Mutating a nanobody against a UPF0473 protein

The target is UPF0473 protein SAMN02745973_00066 from Eubacteriaceae: MQNKENEDIIYLMDENGNEEGFEIIATLTVRNKDYVILFPLEGEDDAAYIFRIDRDDNEEDVLIPVEDDNEFKDVQKEYERLLQNEEE

The starting binder is a nanobody, numbered sequentially rather than by an antibody scheme: QVQLAETGGGLVQPGGARTLSCAASESNVYFNYMGWYRQAPGKPRELVAEISSGGSTEYGDSLKGRFTISRDNAANTVNLQMNNLAPEDTALYYCNALEMNGNRFKNYWGQGTQVTVSS

Backbone model:
């Protein structure tokens, strides 16, 4: 019974309509809001992307880009904290 | 492509002081944050200090009061003044810069400069 392997991969459309694949590298909660951090599957860009997980009017999850600098930094700091506190 | 170069490492006596400097290879890239992390042998990397482009600072919990970070936004440089150094401060110090664009972020890291505190 198991277990899922590599099911944490999603595809998103950029603003030009090109599809890109991402790995979900973290899901975390900050100030009662849920977030996901995505890392691209390929390419030379080693950037990460932060999305807040919201619910639309149909109670379906939607990913909202986090563009407010303070919200962004709070989420990034929590991510760094979790990496440092990883159990032995 | 952006590269970060650290200078200022070396041997220092306990109680001594050092200034670390870091410069980005490109002055026309906007970094939302620049800062310093350090890693001692056998320990995880930890934040030493970070400073936003607006001048807001944050320091690691164990470093409060002894270290001061500053930056020059036009030159894309960041400096760390370290005072009253102790053997526990011995580590490889890494420069870090954080570029944020929309919901995208990218960390840049230098190769590190060694600071060794010994009597």
């Amino acid at each position: 019974m198991q277990n899922k392997e590599n099911e944490d991969i999603i595809y998103l459309m950029d603003e030009n309509g090109n599809e890109e694949g991402f790995e979900i590298i973290a899901t975390l909660t900050v100030r009662n809001k849920d977030y996901v951090i995505l890392f691209p599957l390929e390419g030379e860009d080693d950037a990460a992307y932060i999305f807040r997980i919201d619910r639309d009017d149909n109670e379906e999850d939607v990913l909202i880009p986090v563009e407010d600098d303070n919200e962004f930094k709070d989420v990034q700091k929590e991510y760094e904290r979790l990496l440092q506190n990883e159990e032995e | 492509q952006v590269q970060l170069a650290e200078t200022g490492g070396g041997l220092v006596q306990p109680g001594g002081a050092r200034t670390l400097s870091c410069a980005a290879s490109e002055s026309n890239v906007y970094f939302n944050y620049m800062g310093w992390y350090r890693q001692a042998p056998g320990k995880p990397r930890e934040l030493v200090a970070e400073i936003s482009s607006g001048g807001s600072t944050e320091y690691g919990d164990s470093l409060k009061g002894r270290f001061t970070i500053s930056r020059d936004n036009a030159a894309n440089t960041v400096n760390l003044q370290m005072n009253n150094l102790a053997p526990e401060d011995t580590a490889l110090y890494y420069c870090n810069a954080l570029e944020m664009n929309g919901n995208r972020f990218k960390n840049y890291w230098g190769q590190g400069t060694q600071v060794t505190v010994s009597s």

The site spans target strand residues I37 and A48 to F51, loop residues D45 to A47 and P65 to D68, and a helical face from D69 to Q84. The binder's CDR3 runs along the strand, while CDR1 and CDR2 face the helix. All structures and binding effects here are computed, not measured. Mutations always refer to the binder, and the starting design is the first running best.

1. What do G102D, N103T and F105I do in CDR3? Prediction: They strongly destabilize the complex. The original G102 only grazes the target, but N103 and F105 pair their backbones with target I50 and A48, and F105 rests against I50 and F72. The variant has no reliable pose, so the cause is unresolved.

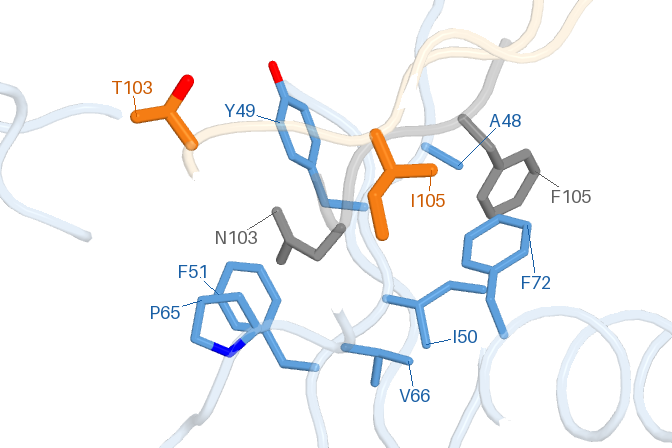
F105I and N103T near target A48, I50, V66 and F72, with old side chains gray, new ones orange and target residues blue. In every panel, a dashed line is a polar contact in that particular model; the text follows the consensus of the predictions, so the two can differ.

2. How does Y33N in CDR1 fare with F105Y in CDR3? Prediction: The pair comes out behind. Y33 had lain against target K73. One mutation removes that ring, and the other adds a hydroxyl near the nonpolar target residues I50 and F72. Either could hurt, but the new placement is too uncertain to tell.

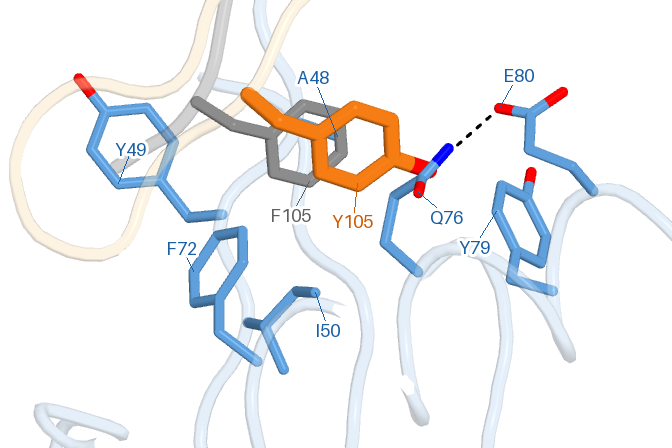
F105Y near target I50, F72 and Y79.

3. What follows from N103L and R104V in CDR3? Prediction: Affinity falls. N103 had hydrogen-bonded to the backbone of target I50, and R104 had formed a salt bridge with target D45. Hydrocarbon side chains can do neither, a plausible cost, though no dependable structure confirms it.

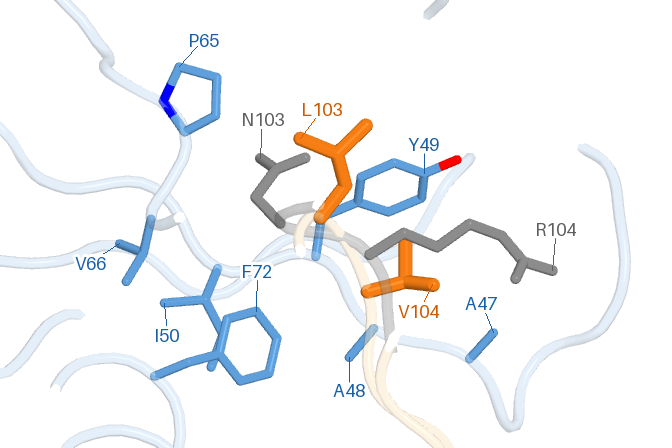
N103L and R104V near target A47, Y49 and I50.

4. What about leucine in CDR1 and CDR3, with Y33L and F105L? Prediction: Binding diminishes, and the pose is unsettled. Leucine is hydrophobic but lacks the flat faces these rings offered target K73 and F72, so shape may matter as well as greasiness.

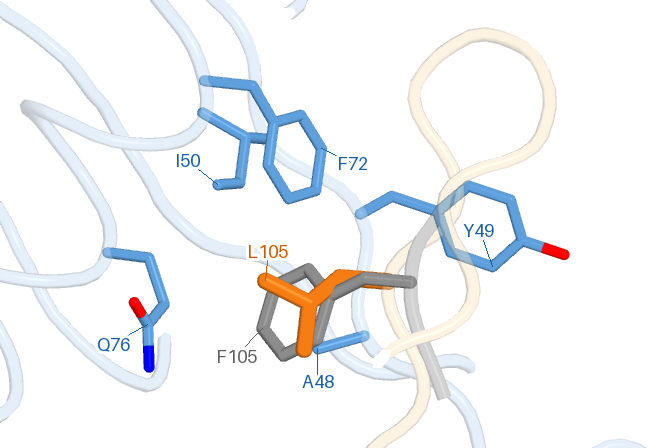
F105L near target A48, I50 and F72.

5. How does E58Q in CDR2 combine with G102F and N103D in CDR3? Prediction: The variant trails the running best. Glutamine lacks the charge E58 used to pair with target K77, phenylalanine adds bulk, and aspartate cannot donate a side-chain hydrogen bond to target I50. Without a trustworthy pose, these remain possible explanations.

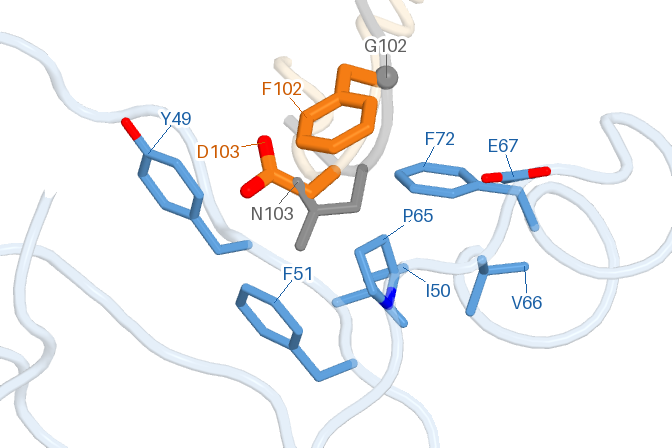
N103D and G102F near target I50, V66 and E67.

6. What happens with S56R in CDR2 and M100K in CDR3? Prediction: Affinity rises sharply, making this the running best. Like methionine, K100 lies against target F72, but its charged tip adds a salt bridge to D69 and a hydrogen bond to the E67 backbone. Binder L98, F105 and N107 also pick up target Q76, Y79 and E80, respectively. Position 56 has no lasting contact before or after, so K100 is the likelier contributor, though it is not tested alone.

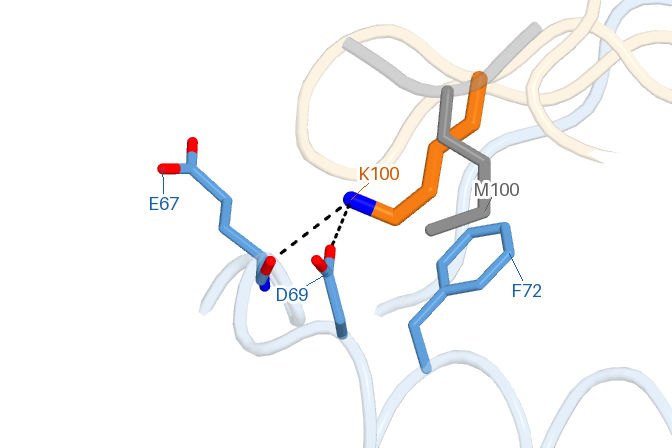
M100K near target E67, D69 and F72.

7. What is the effect of E58S in CDR2 with R104Y and K106H in CDR3? Prediction: Binding is greatly diminished, and no credible pose emerges. Serine gives up the salt bridge to target K77. R104 and K106 had rested on target A47, beside D45 and D46, and that acidic loop may prefer their positive charges to rings.

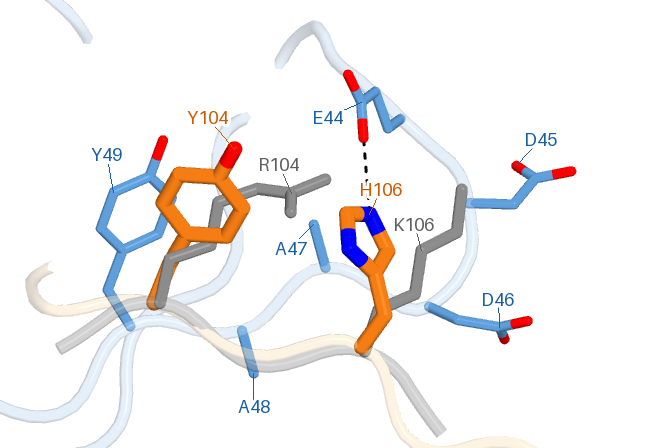
R104Y and K106H near target D45, D46, A47 and Y49.

8. And E58S in CDR2 with G102V in CDR3? Prediction: This comes out far behind. S58 scarcely reaches target K77, so the salt bridge is gone. V102 presses on target E67, which glycine only brushed, while binder K100 loses its bond to that residue's backbone. The added packing apparently cannot offset these losses.

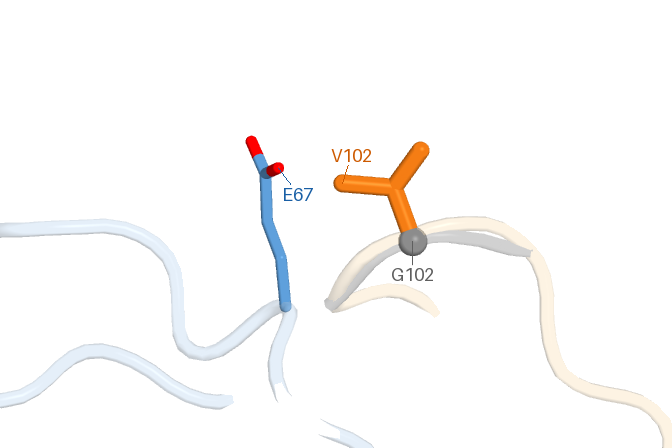
G102V beside target E67.

9. What comes of G54D in CDR2 with L98N and K100R in CDR3? Prediction: The complex is stabilized, and this becomes the running best. R100 keeps target D69 and F72, moving its hydrogen bond from the E67 backbone to that of V66. N98 gives up leucine's packing on target F72 and Q76, and position 54 stays free of steady contacts. In CDR1, Y30 now bonds to target D69, and N32 and Y33 engage Q76, although binder N103 loses some contacts. The gain may come from this wider rearrangement.

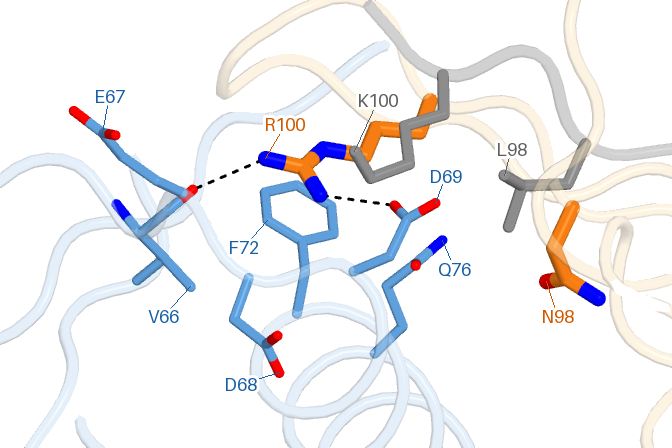
K100R and L98N near target V66, D69, F72 and Q76.

10. What do E50D and S53Q do in CDR2? Prediction: They boost binding and are carried into the running best. The shorter D50 keeps the salt bridges to target K73 and K77 but no longer packs against K77. S53 had skimmed target D69, Q53 holds nothing steadily, and binder K106 loses its salt bridges to target D45 and D46. The contacts do not explain the gain.

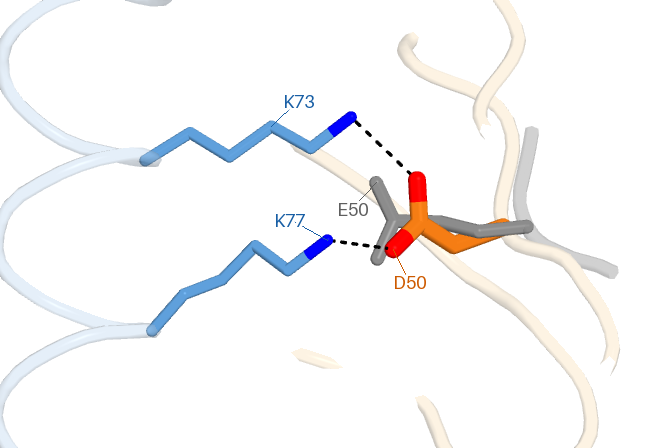
E50D beside target K73 and K77.

11. How do D50E in CDR2 and R100M in CDR3, both starting residues, fare now? Prediction: Affinity drops steeply, and the pose becomes unreliable. Glutamate retains the charge that paired with target K73 and K77, whereas methionine cannot replace arginine's polar bonds to target D69 and V66. Position 100 is therefore the stronger suspect.

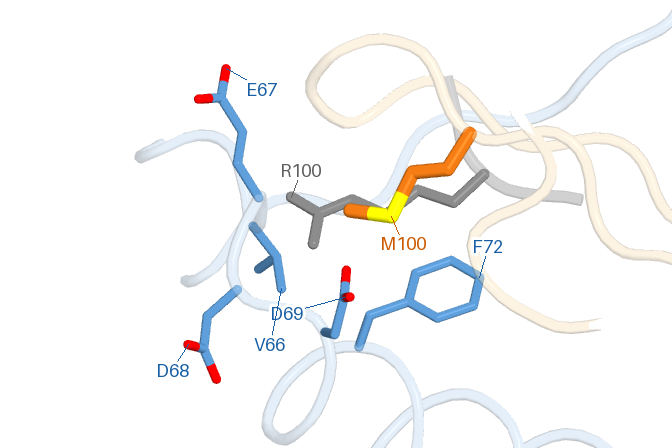
R100M near target V66, D69 and F72.

12. What follows from D54E in CDR2 and F105T in CDR3? Prediction: The complex is destabilized. T105 keeps the backbone pairing with target A48 and hydrogen-bonds to Q76, but loses the ring's reach to I37, Y49 and Y79. D54 had grazed target N70, while E54 brings its negative charge near D69. Contacts shift elsewhere too, and binder E58 releases target K77. Both an underfilled pocket and repulsion may contribute.

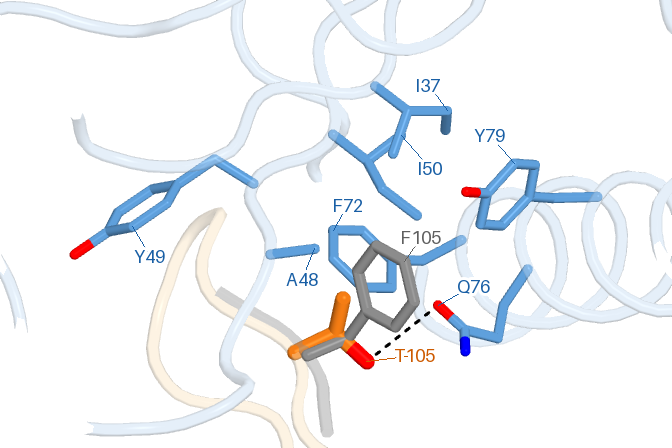
F105T near target I37, A48, F72, Q76 and Y79.

13. How does CDR1 respond to Y30H and N32D? Prediction: The variant lands well behind the running best. Y30 had bonded to and rested on target D69, and N32 had bonded to Q76. Neither replacement holds a steady contact, perhaps because histidine is shorter and aspartate has no side-chain donor. New CDR3 bonds evidently do not compensate.

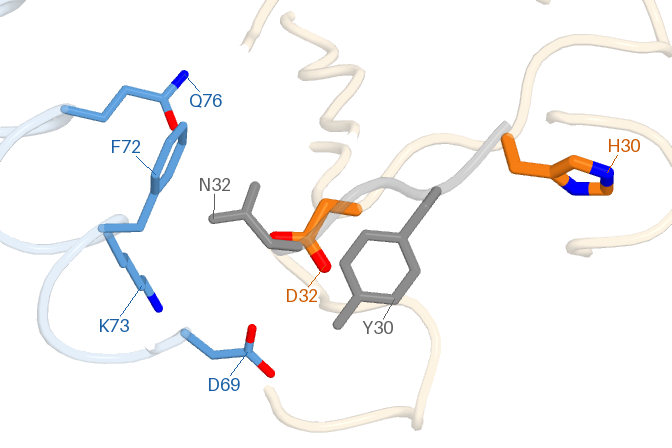
N32D and Y30H near target D69 and Q76.

14. What about D50G in CDR2 with R104I in CDR3? Prediction: Binding is much weaker. The binder gives up the charges that paired D50 with target K73 and K77, and R104 with target D45. That is a likely cost, though the variant cannot be placed with confidence.

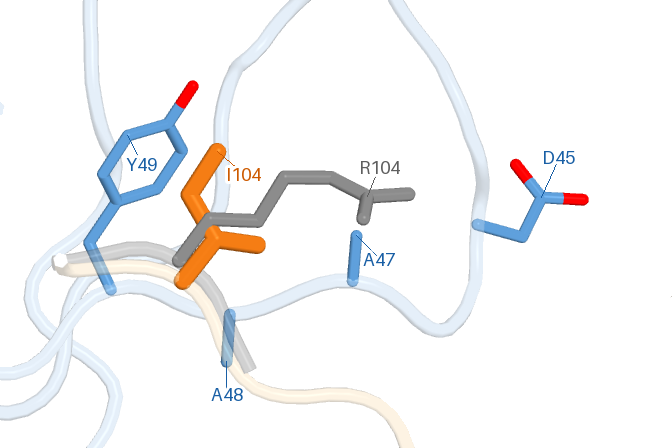
R104I near target D45, A47 and Y49.

15. What is the effect of D50H and S52R in CDR2? Prediction: They destabilize the complex severely. H50 loses the salt bridges to target K73 and K77. S52 had hydrogen-bonded to K73, whereas R52 sets a positive charge beside it, probably turning attraction into repulsion. Binder Y30 and N32 also lose their partners.

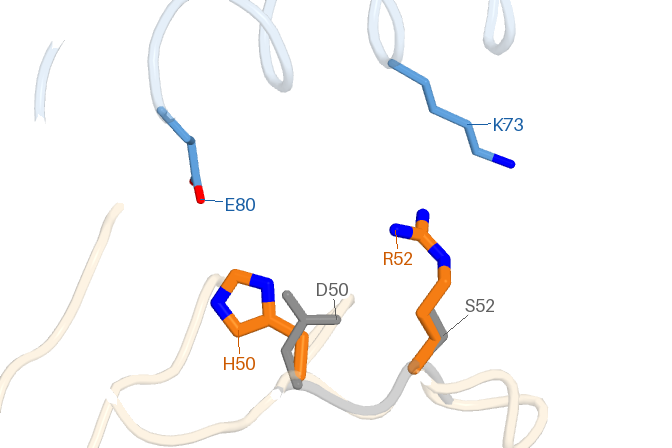
D50H and S52R near target K73 and E80, with the old binder superimposed on the new pose.

16. How do Y30F in CDR1 and R104F in CDR3 compare with the running best? Prediction: Affinity falls. Without the hydroxyl, F30 loses its hydrogen bond to target D69 and hardly meets it. F104 still covers target A47 and Y49 but cannot form a salt bridge with D45. The polar tips seem to matter, though their shares cannot be separated.

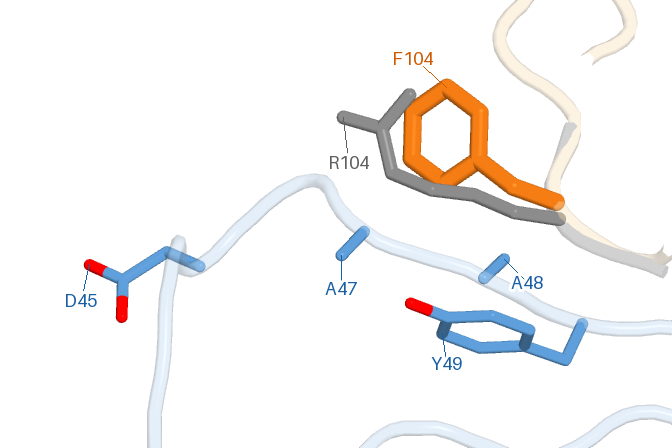
R104F near target D45, A47 and Y49.

17. What happens with Y30H in CDR1 and R100H in CDR3? Prediction: Binding diminishes markedly. H30 again loses target D69. H100 stays against target F72, but trades the D69 salt bridge for a hydrogen bond and drops the V66 backbone. Binder N103 gains contacts while N32 and S52 lose theirs. Histidine, short and mostly neutral, seems a poor match for this acidic patch.

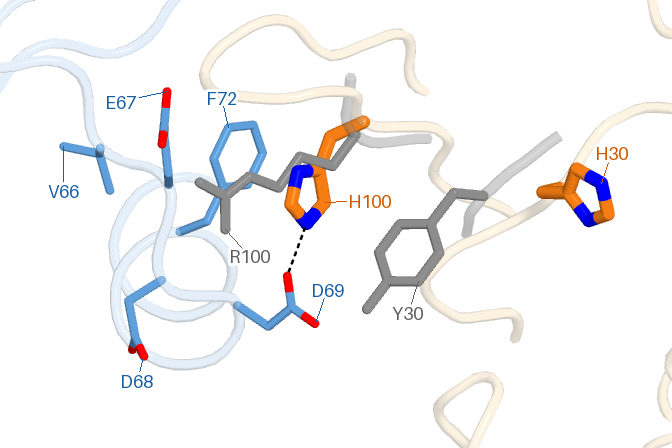
R100H and Y30H near target V66, D69 and F72.

18. What comes of Y30L in CDR1 and N103R in CDR3? Prediction: The variant falls far behind, with no convincing pose. Leucine cannot make tyrosine's hydrogen bond to target D69. N103 had nestled against target F51 and P65 and bonded to the V66 backbone, an arrangement the longer arginine may disrupt.

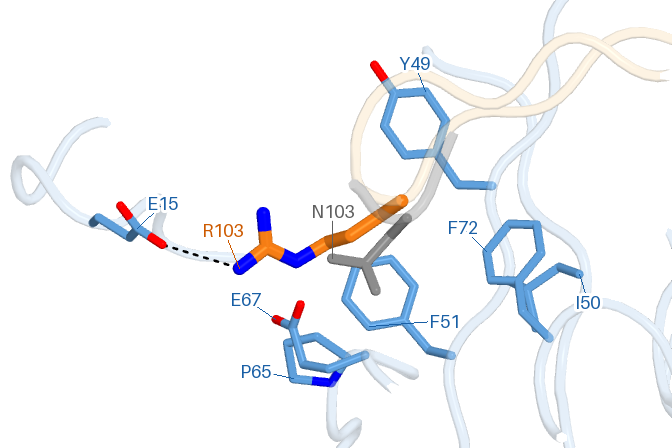
N103R near target I50, F51, P65 and E67.

The overall best is variant 10, which carries E50D, S53Q, G54D, S56R, L98N and M100R. It has a confidently modelled interface and comes out far ahead of the start in the prediction. Its sequence is: QVQLAETGGGLVQPGGARTLSCAASESNVYFNYMGWYRQAPGKPRELVADISQDGRTEYGDSLKGRFTISRDNAANTVNLQMNNLAPEDTALYYCNANERNGNRFKNYWGQGTQVTVSS

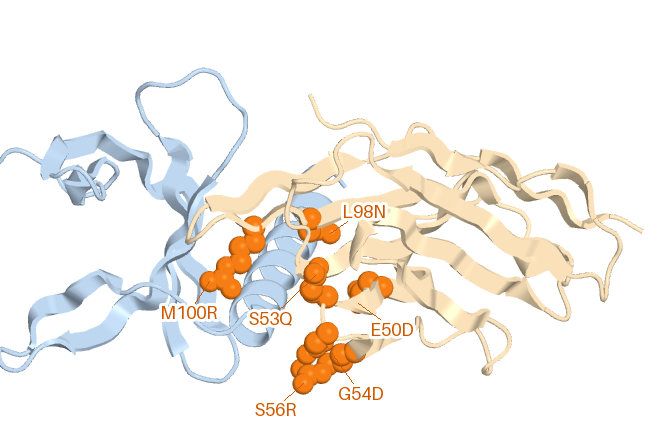
The final complex, with the target pale blue, the binder pale orange and side chains that differ from the start as orange spheres.

What does this target want? Because mutations come in groups, each preference is an inference. In CDR3, the predictions favor a long, positive side chain at 100, lying on target F72 and reaching D69. They favor N103 and F105 pairing with the target strand, with the phenyl ring among target I37, I50, F72 and Y79, and R104 beside the acidic loop. At its edges, binder K106 rests on that loop and N107 bonds to target E80.

Along the helix, the predictions favor acids at binder positions 50 and 58 and a small hydroxyl at 52, facing target K73 and K77. Binder Y30 and N32 supply hydrogen bonds to target D69 and Q76, Y33 covers the helix, and R56 meets target N70 in the final model. They disfavor removing these charges and polar tips, putting a positive charge beside target K73, enlarging binder G102, and replacing N103 or F105, even with close chemical relatives.